Q: The target is the epoxyqueuosine reductase QueH: MDFTLPQNYGLSTPRTKLDVPLGEKHPVLHCCCAPCSTAVLECMIYHGLKPILFFFNPNIHPAKEYEKRRDEWLHLAKLLDLEAVVGDYCVKDWFSCIKGLEDSPERGERCNECFFMRLKVTAEFALSRGIKVFTTTLATSRWKSKTQVDEAGYRAEQRVPGTVYWDTDWRKQGLVGRRYELVKEIGFYNQRYCGCTFSMRSALAQHKATNEEELLRSSLDKEN

The starting minibinder is: VTEEDFEEILREMRELYRNNEEFREFFGYDDEFDLDDFIEFLWYHISSSWFYDFYLEILEVFQ

A: Every structure and every effect on binding described here is a computed prediction, not a measurement.

Q: Claim: the binder's D53S mutant binds better than the starting design. Agree or disagree?

A: Agree, it is predicted to bind better. D53 only grazes the target's R201, whereas serine hydrogen-bonds to it. A small hydroxyl seems to suit this spot better than a poorly placed charge. D53S is kept.

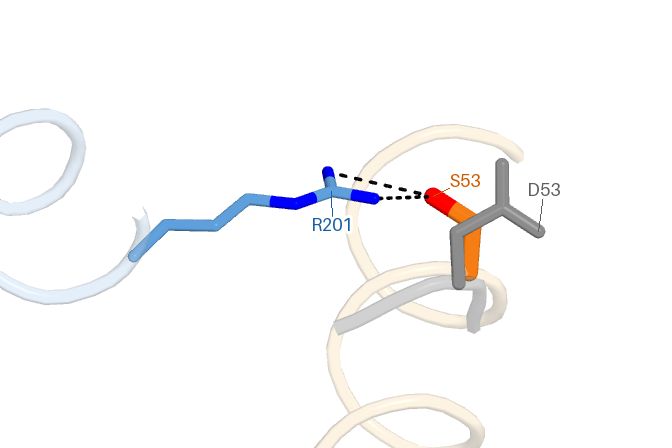
D53S beside target R201, with the old side chain gray, the new one orange and target residues blue. Throughout, dashed lines are the polar contacts of just the one model drawn; the text goes by what most predictions agree on, which may be fewer bonds.

Q: What is the expected affinity change for Y29F+W43F+H45N+F54Y?

A: An increase, so all four carry forward. N45 keeps histidine's contact with target F95 but not V91. Y54 still lies against target R201 and L204 but leaves M200, which binder F26 picks up. Neither F29 nor F43 makes steady contact. No single replacement can take the credit.

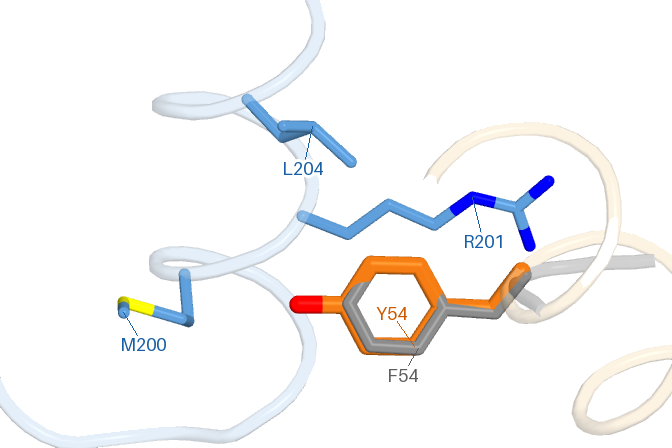
F54Y with target M200, R201 and L204.

Q: Verdict on F38Y?

A: Predicted to be beneficial, and it stays. In helix 3, phenylalanine hardly reaches target P62, while tyrosine rests against it, plausibly because the hydroxyl extends its reach. Binder D30 also switches its salt bridge from target K68 to K64.

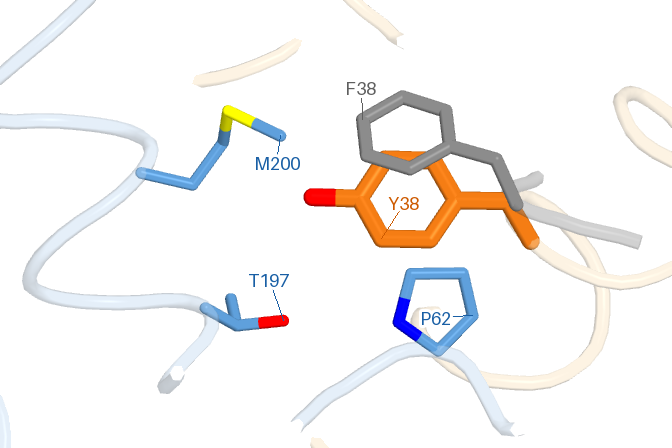
F38Y with target P62, T197 and M200.

Q: Assess whether D34N damages binding to the target.

A: It does; predicted binding suffers. D34 lies against target K64 and forms a salt bridge with it. Neutral asparagine only brushes that lysine, and binder D30 loses its bridge to it too. The charge probably matters, and D34 stays.

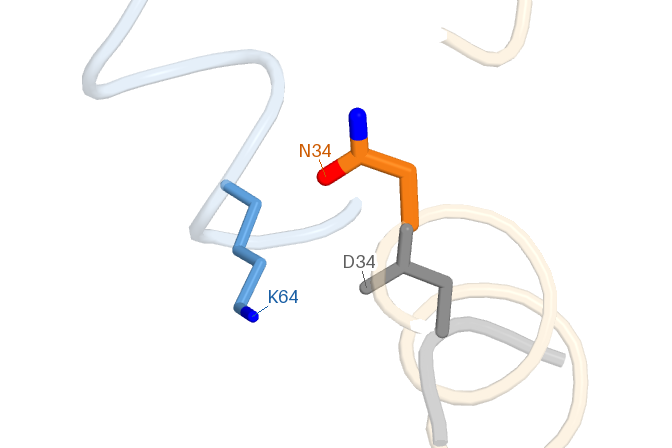
D34N with target K64.

Q: Claim: E25P improves on the best design so far. Agree or disagree?

A: Disagree; it is predicted to bind worse and is dropped. A faint contact with target R192 becomes a backbone hydrogen bond, but target H207 loses its hydrogen bond to binder E22 and its packing with binder F62. Proline may distort helix 2.

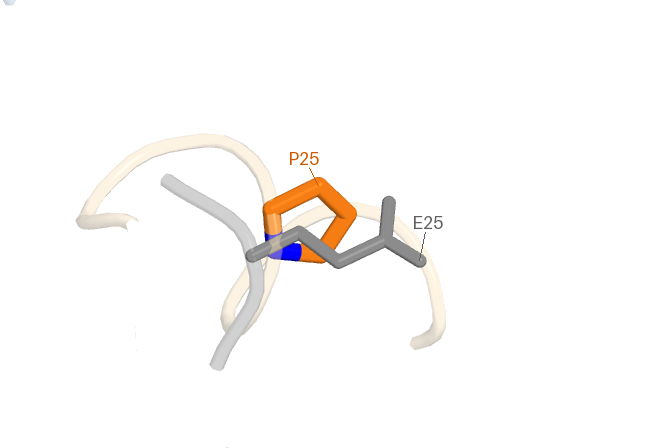
E25P, with no target residue close enough to draw.

Q: What is the expected affinity change for M13L+F41L+V61T?

A: An increase, making this the best design so far. L41 keeps target F95 and trades H61 for V91, a reasonable partner for leucine. T61 touches target L204 and K208 as valine does, and position 13 stays out of contact. Binder Y38 also gains target T197. The contributions cannot be separated.

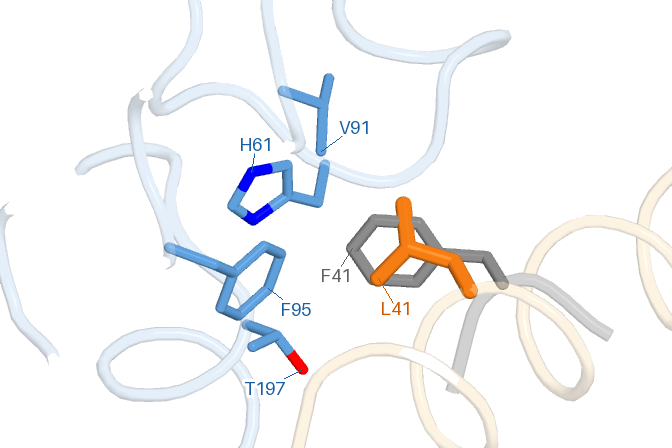
F41L with target H61, V91, F95 and T197.

Q: Verdict on F27L+L41Y+Y54F+E60L?

A: Strongly detrimental in the prediction, so it is discarded. The original residues touch target M200, V91, F95, R201, L204 and K208. The mutant cannot be placed reliably on the target, so contacts do not reveal which replacement hurts.

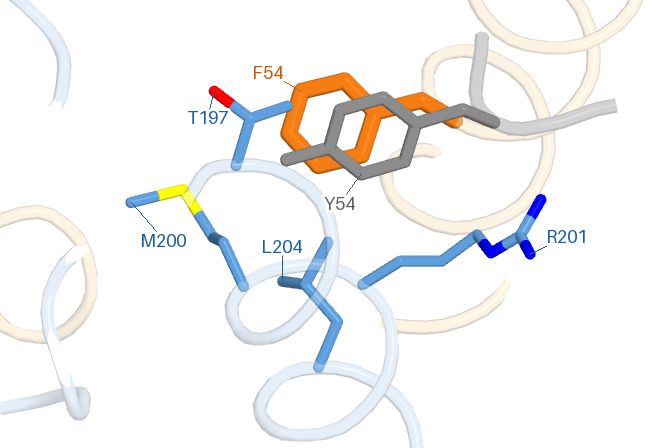
Y54F with target T197, M200, R201 and L204.

Q: Assess whether I46V+Y52E+Y54W damages binding.

A: It does; modelled binding suffers, and none is kept. V46 retains target F95 and F198, and position 52 makes no steady contact either way. W54 holds target R201 but loses L204, so the larger ring may fit poorly, though it is not tested alone.

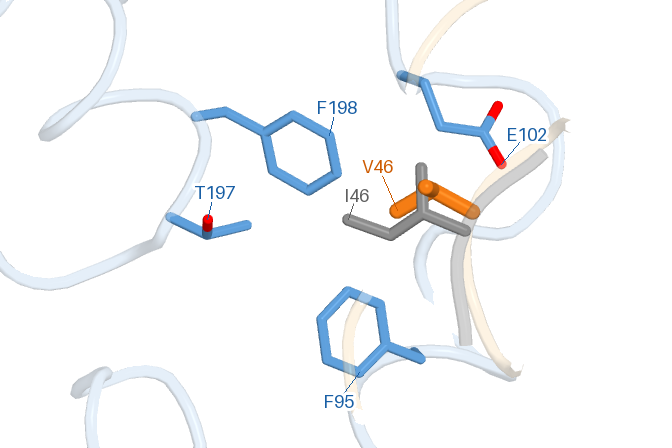
I46V with target F95, E102, T197 and F198.

Q: Claim: F27Y makes a better binder. Agree or disagree?

A: Disagree; predicted binding is about equal. Either ring sits against target M200, and the hydroxyl finds no new partner. F27 stays.

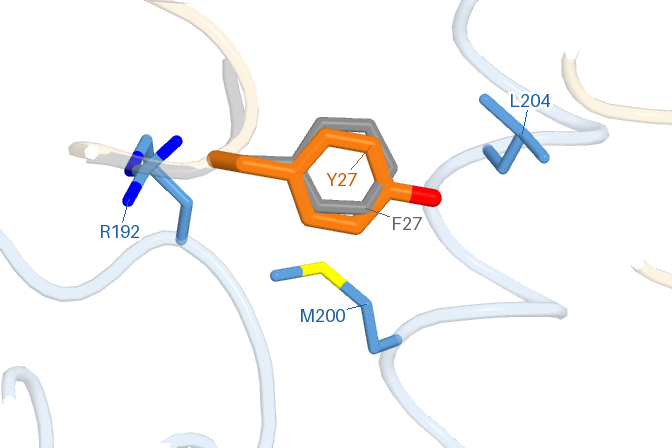
F27Y with target R192, M200 and L204.

Q: What is the expected affinity change for E60V?

A: None to speak of. Helix 4 swaps a salt bridge with target K208 for packing against it. Lysine offers both a charged tip and a hydrocarbon stem, so the two contacts may be comparable. E60 stays.

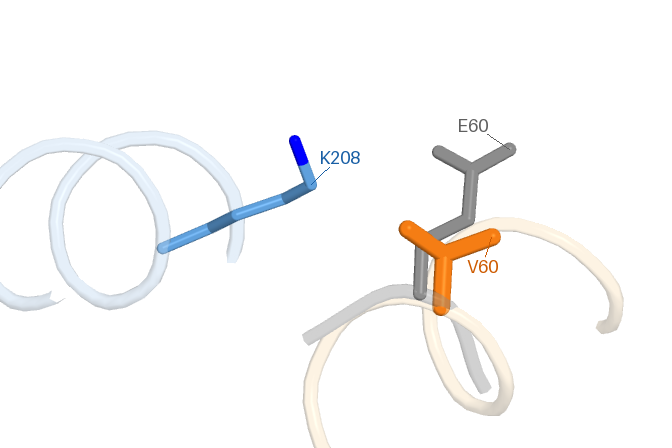
E60V with target K208.

Q: Verdict on Y44E+S47N+L59I?

A: Beneficial, as modelled, and all three carry forward. None of the old residues makes steady contact. Now E44 skims target K92 and N47 skims target E102, while I59 stays clear. Elsewhere, binder F26 gains target M200 and binder F29 gains target P62. The direct contacts are too light to explain the gain well.

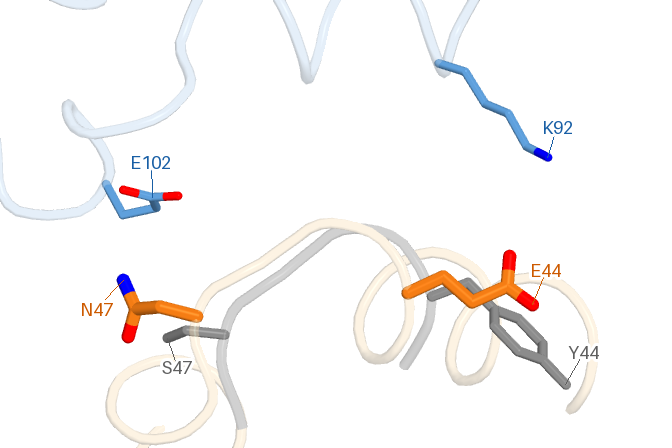
Y44E and S47N with target K92 and E102.

Q: Assess whether L35D+S49R+Q63R damages binding.

A: It does; predicted binding suffers badly, and the mutant is dropped. None of these positions steadily touches the target beforehand, yet no dependable bound arrangement emerges. Perhaps putting a charge in place of L35 unsettles helix 3.

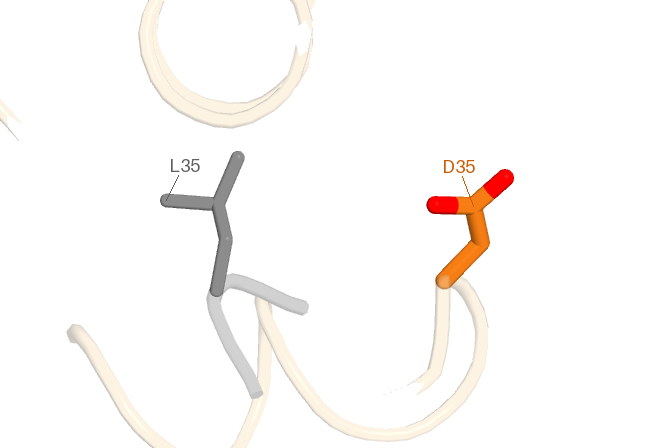
L35D laid onto the earlier design's pose, with no target residue close enough to draw.

Q: Claim: E21K+L35D+E40R beats the best design so far. Agree or disagree?

A: Disagree; it is predicted to bind far worse and is set aside. Positions 21 and 40 remain out of contact. D35 newly meets target P62, but binder D30 loses target K64 and binder F26 loses target M200. Both mutants containing L35D fare badly, which makes it a suspect without isolating it.

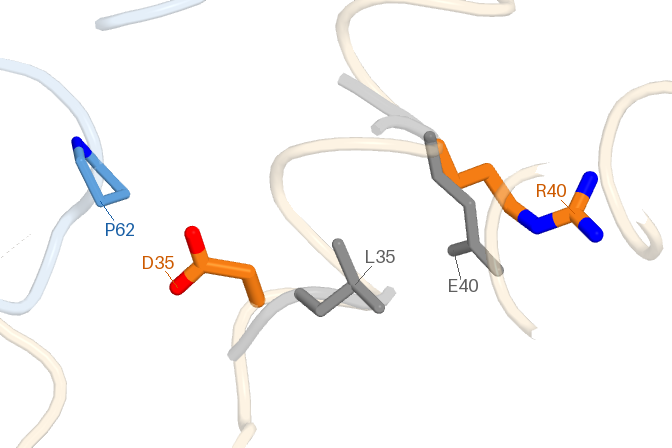
L35D and E40R with target P62.

Q: What is the expected affinity change for E22N+L42T+N45D?

A: A large decrease, so none is kept. N22 loses glutamate's hydrogen bonds to target H207 and N211. T42 gives up target T197, and D45 only grazes target F95 and K99. Binder L41 and I46 also lose target F95 and F198, respectively. Added polarity probably suits that aromatic patch poorly.

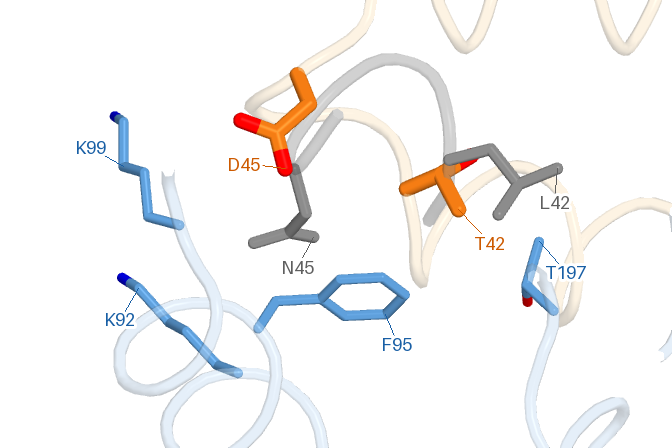
N45D and L42T with target K92, F95, K99 and T197.

Q: Verdict on E22K+F26Q+D34S?

A: Predicted to be highly detrimental, and it is discarded. It removes the glutamate bonding to target H207 and N211, the ring covering target M200, A203, L204 and H207, and the aspartate beside target K64. Any could matter, but the mutant's placement is too uncertain to read new contacts.

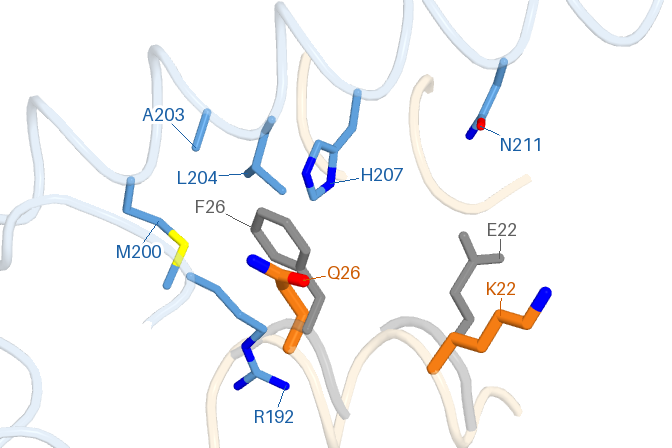
F26Q and E22K with target R192, M200, A203, L204, H207 and N211.

Q: Assess whether F29L+N45P+Y54F damages binding.

A: It does; computed binding falls sharply, and none is kept. L29 loses target P62, while P45 and F54 keep their predecessors' partners. Binder L41 loses target F95, and binder S53 loses its backbone hydrogen bond to target R201. Proline may disturb the end of helix 3.

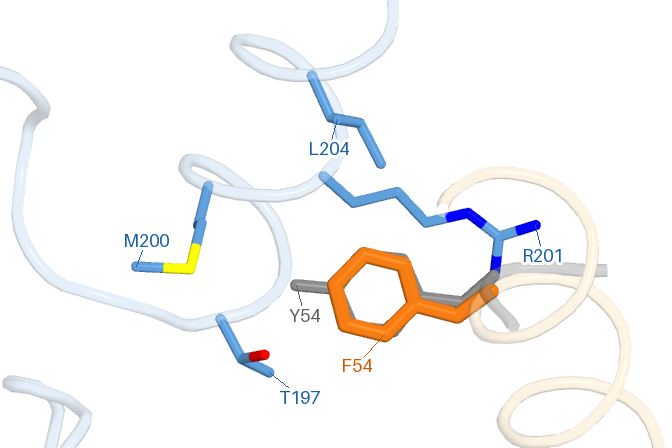
Y54F with target T197, M200, R201 and L204.

Q: Claim: E22K+N45Y+Y54F+T61L is a better binder. Agree or disagree?

A: Disagree; it is predicted to bind far worse and is dropped. K22 loses target H207 and N211, and F54 loses target L204. Y45 adds target K92, and L61 keeps threonine's partners, but binder I58 and F62 lose target L204 and H207, respectively. The hold on that target helix appears to loosen.

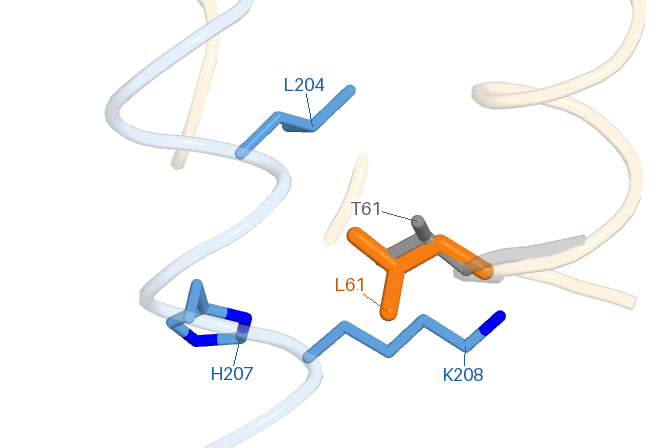
T61L with target L204, H207 and K208.

Q: What is the expected affinity change for I46V alone?

A: None to speak of, so I46 stays. In this loop, valine keeps target F95 and F198 and adds E102, to which binder N47 now hydrogen-bonds. This suggests that the decline with I46V+Y52E+Y54W comes from the other replacements, although the surrounding design differs.

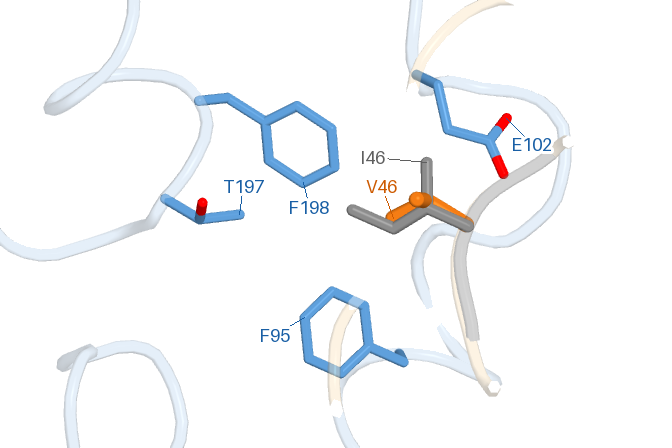
I46V with target F95, E102, T197 and F198.

Q: Which design is best overall?

A: The one carrying M13L+Y29F+F38Y+F41L+W43F+Y44E+H45N+S47N+D53S+F54Y+L59I+V61T. It is predicted to bind far better than the start, with a confidently modelled interface.

Its sequence is: VTEEDFEEILRELRELYRNNEEFREFFGFDDEFDLDDYIELLFENINSSWFYSYYLEIIETFQ

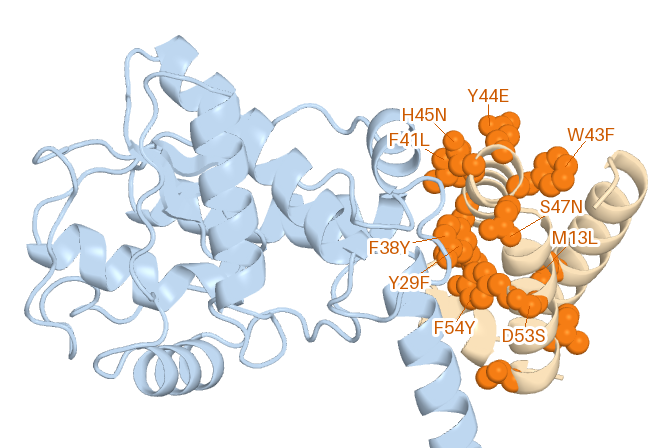
The whole final complex, with the target pale blue, the binder pale orange and side chains that differ from the start as orange spheres.

Q: What does this target want from a binder?

A: The predictions favor hydrophobic and aromatic cover along the target helix from T197 to H207, supplied by binder F26, F27, W50, Y54, I58 and F62. Polar partners flank it: binder E22 for target H207 and N211, and binder S53 and E57 for target R201.

They also favor tyrosine at binder position 38 against target P62 and T197, acidic residues at binder positions 30 and 34 near target K64, and aliphatic side chains at binder positions 41, 42 and 46 against target V91, F95, T197 and F198. The binder tolerates F27Y, I46V and E60V individually, without predicted gain.

The predictions argue against neutralizing binder D34 or putting proline at position 25. With less certainty, because those replacements come in groups, they also argue against replacing binder E22 or Y54, putting aspartate at 35, or putting aspartate or proline at 45.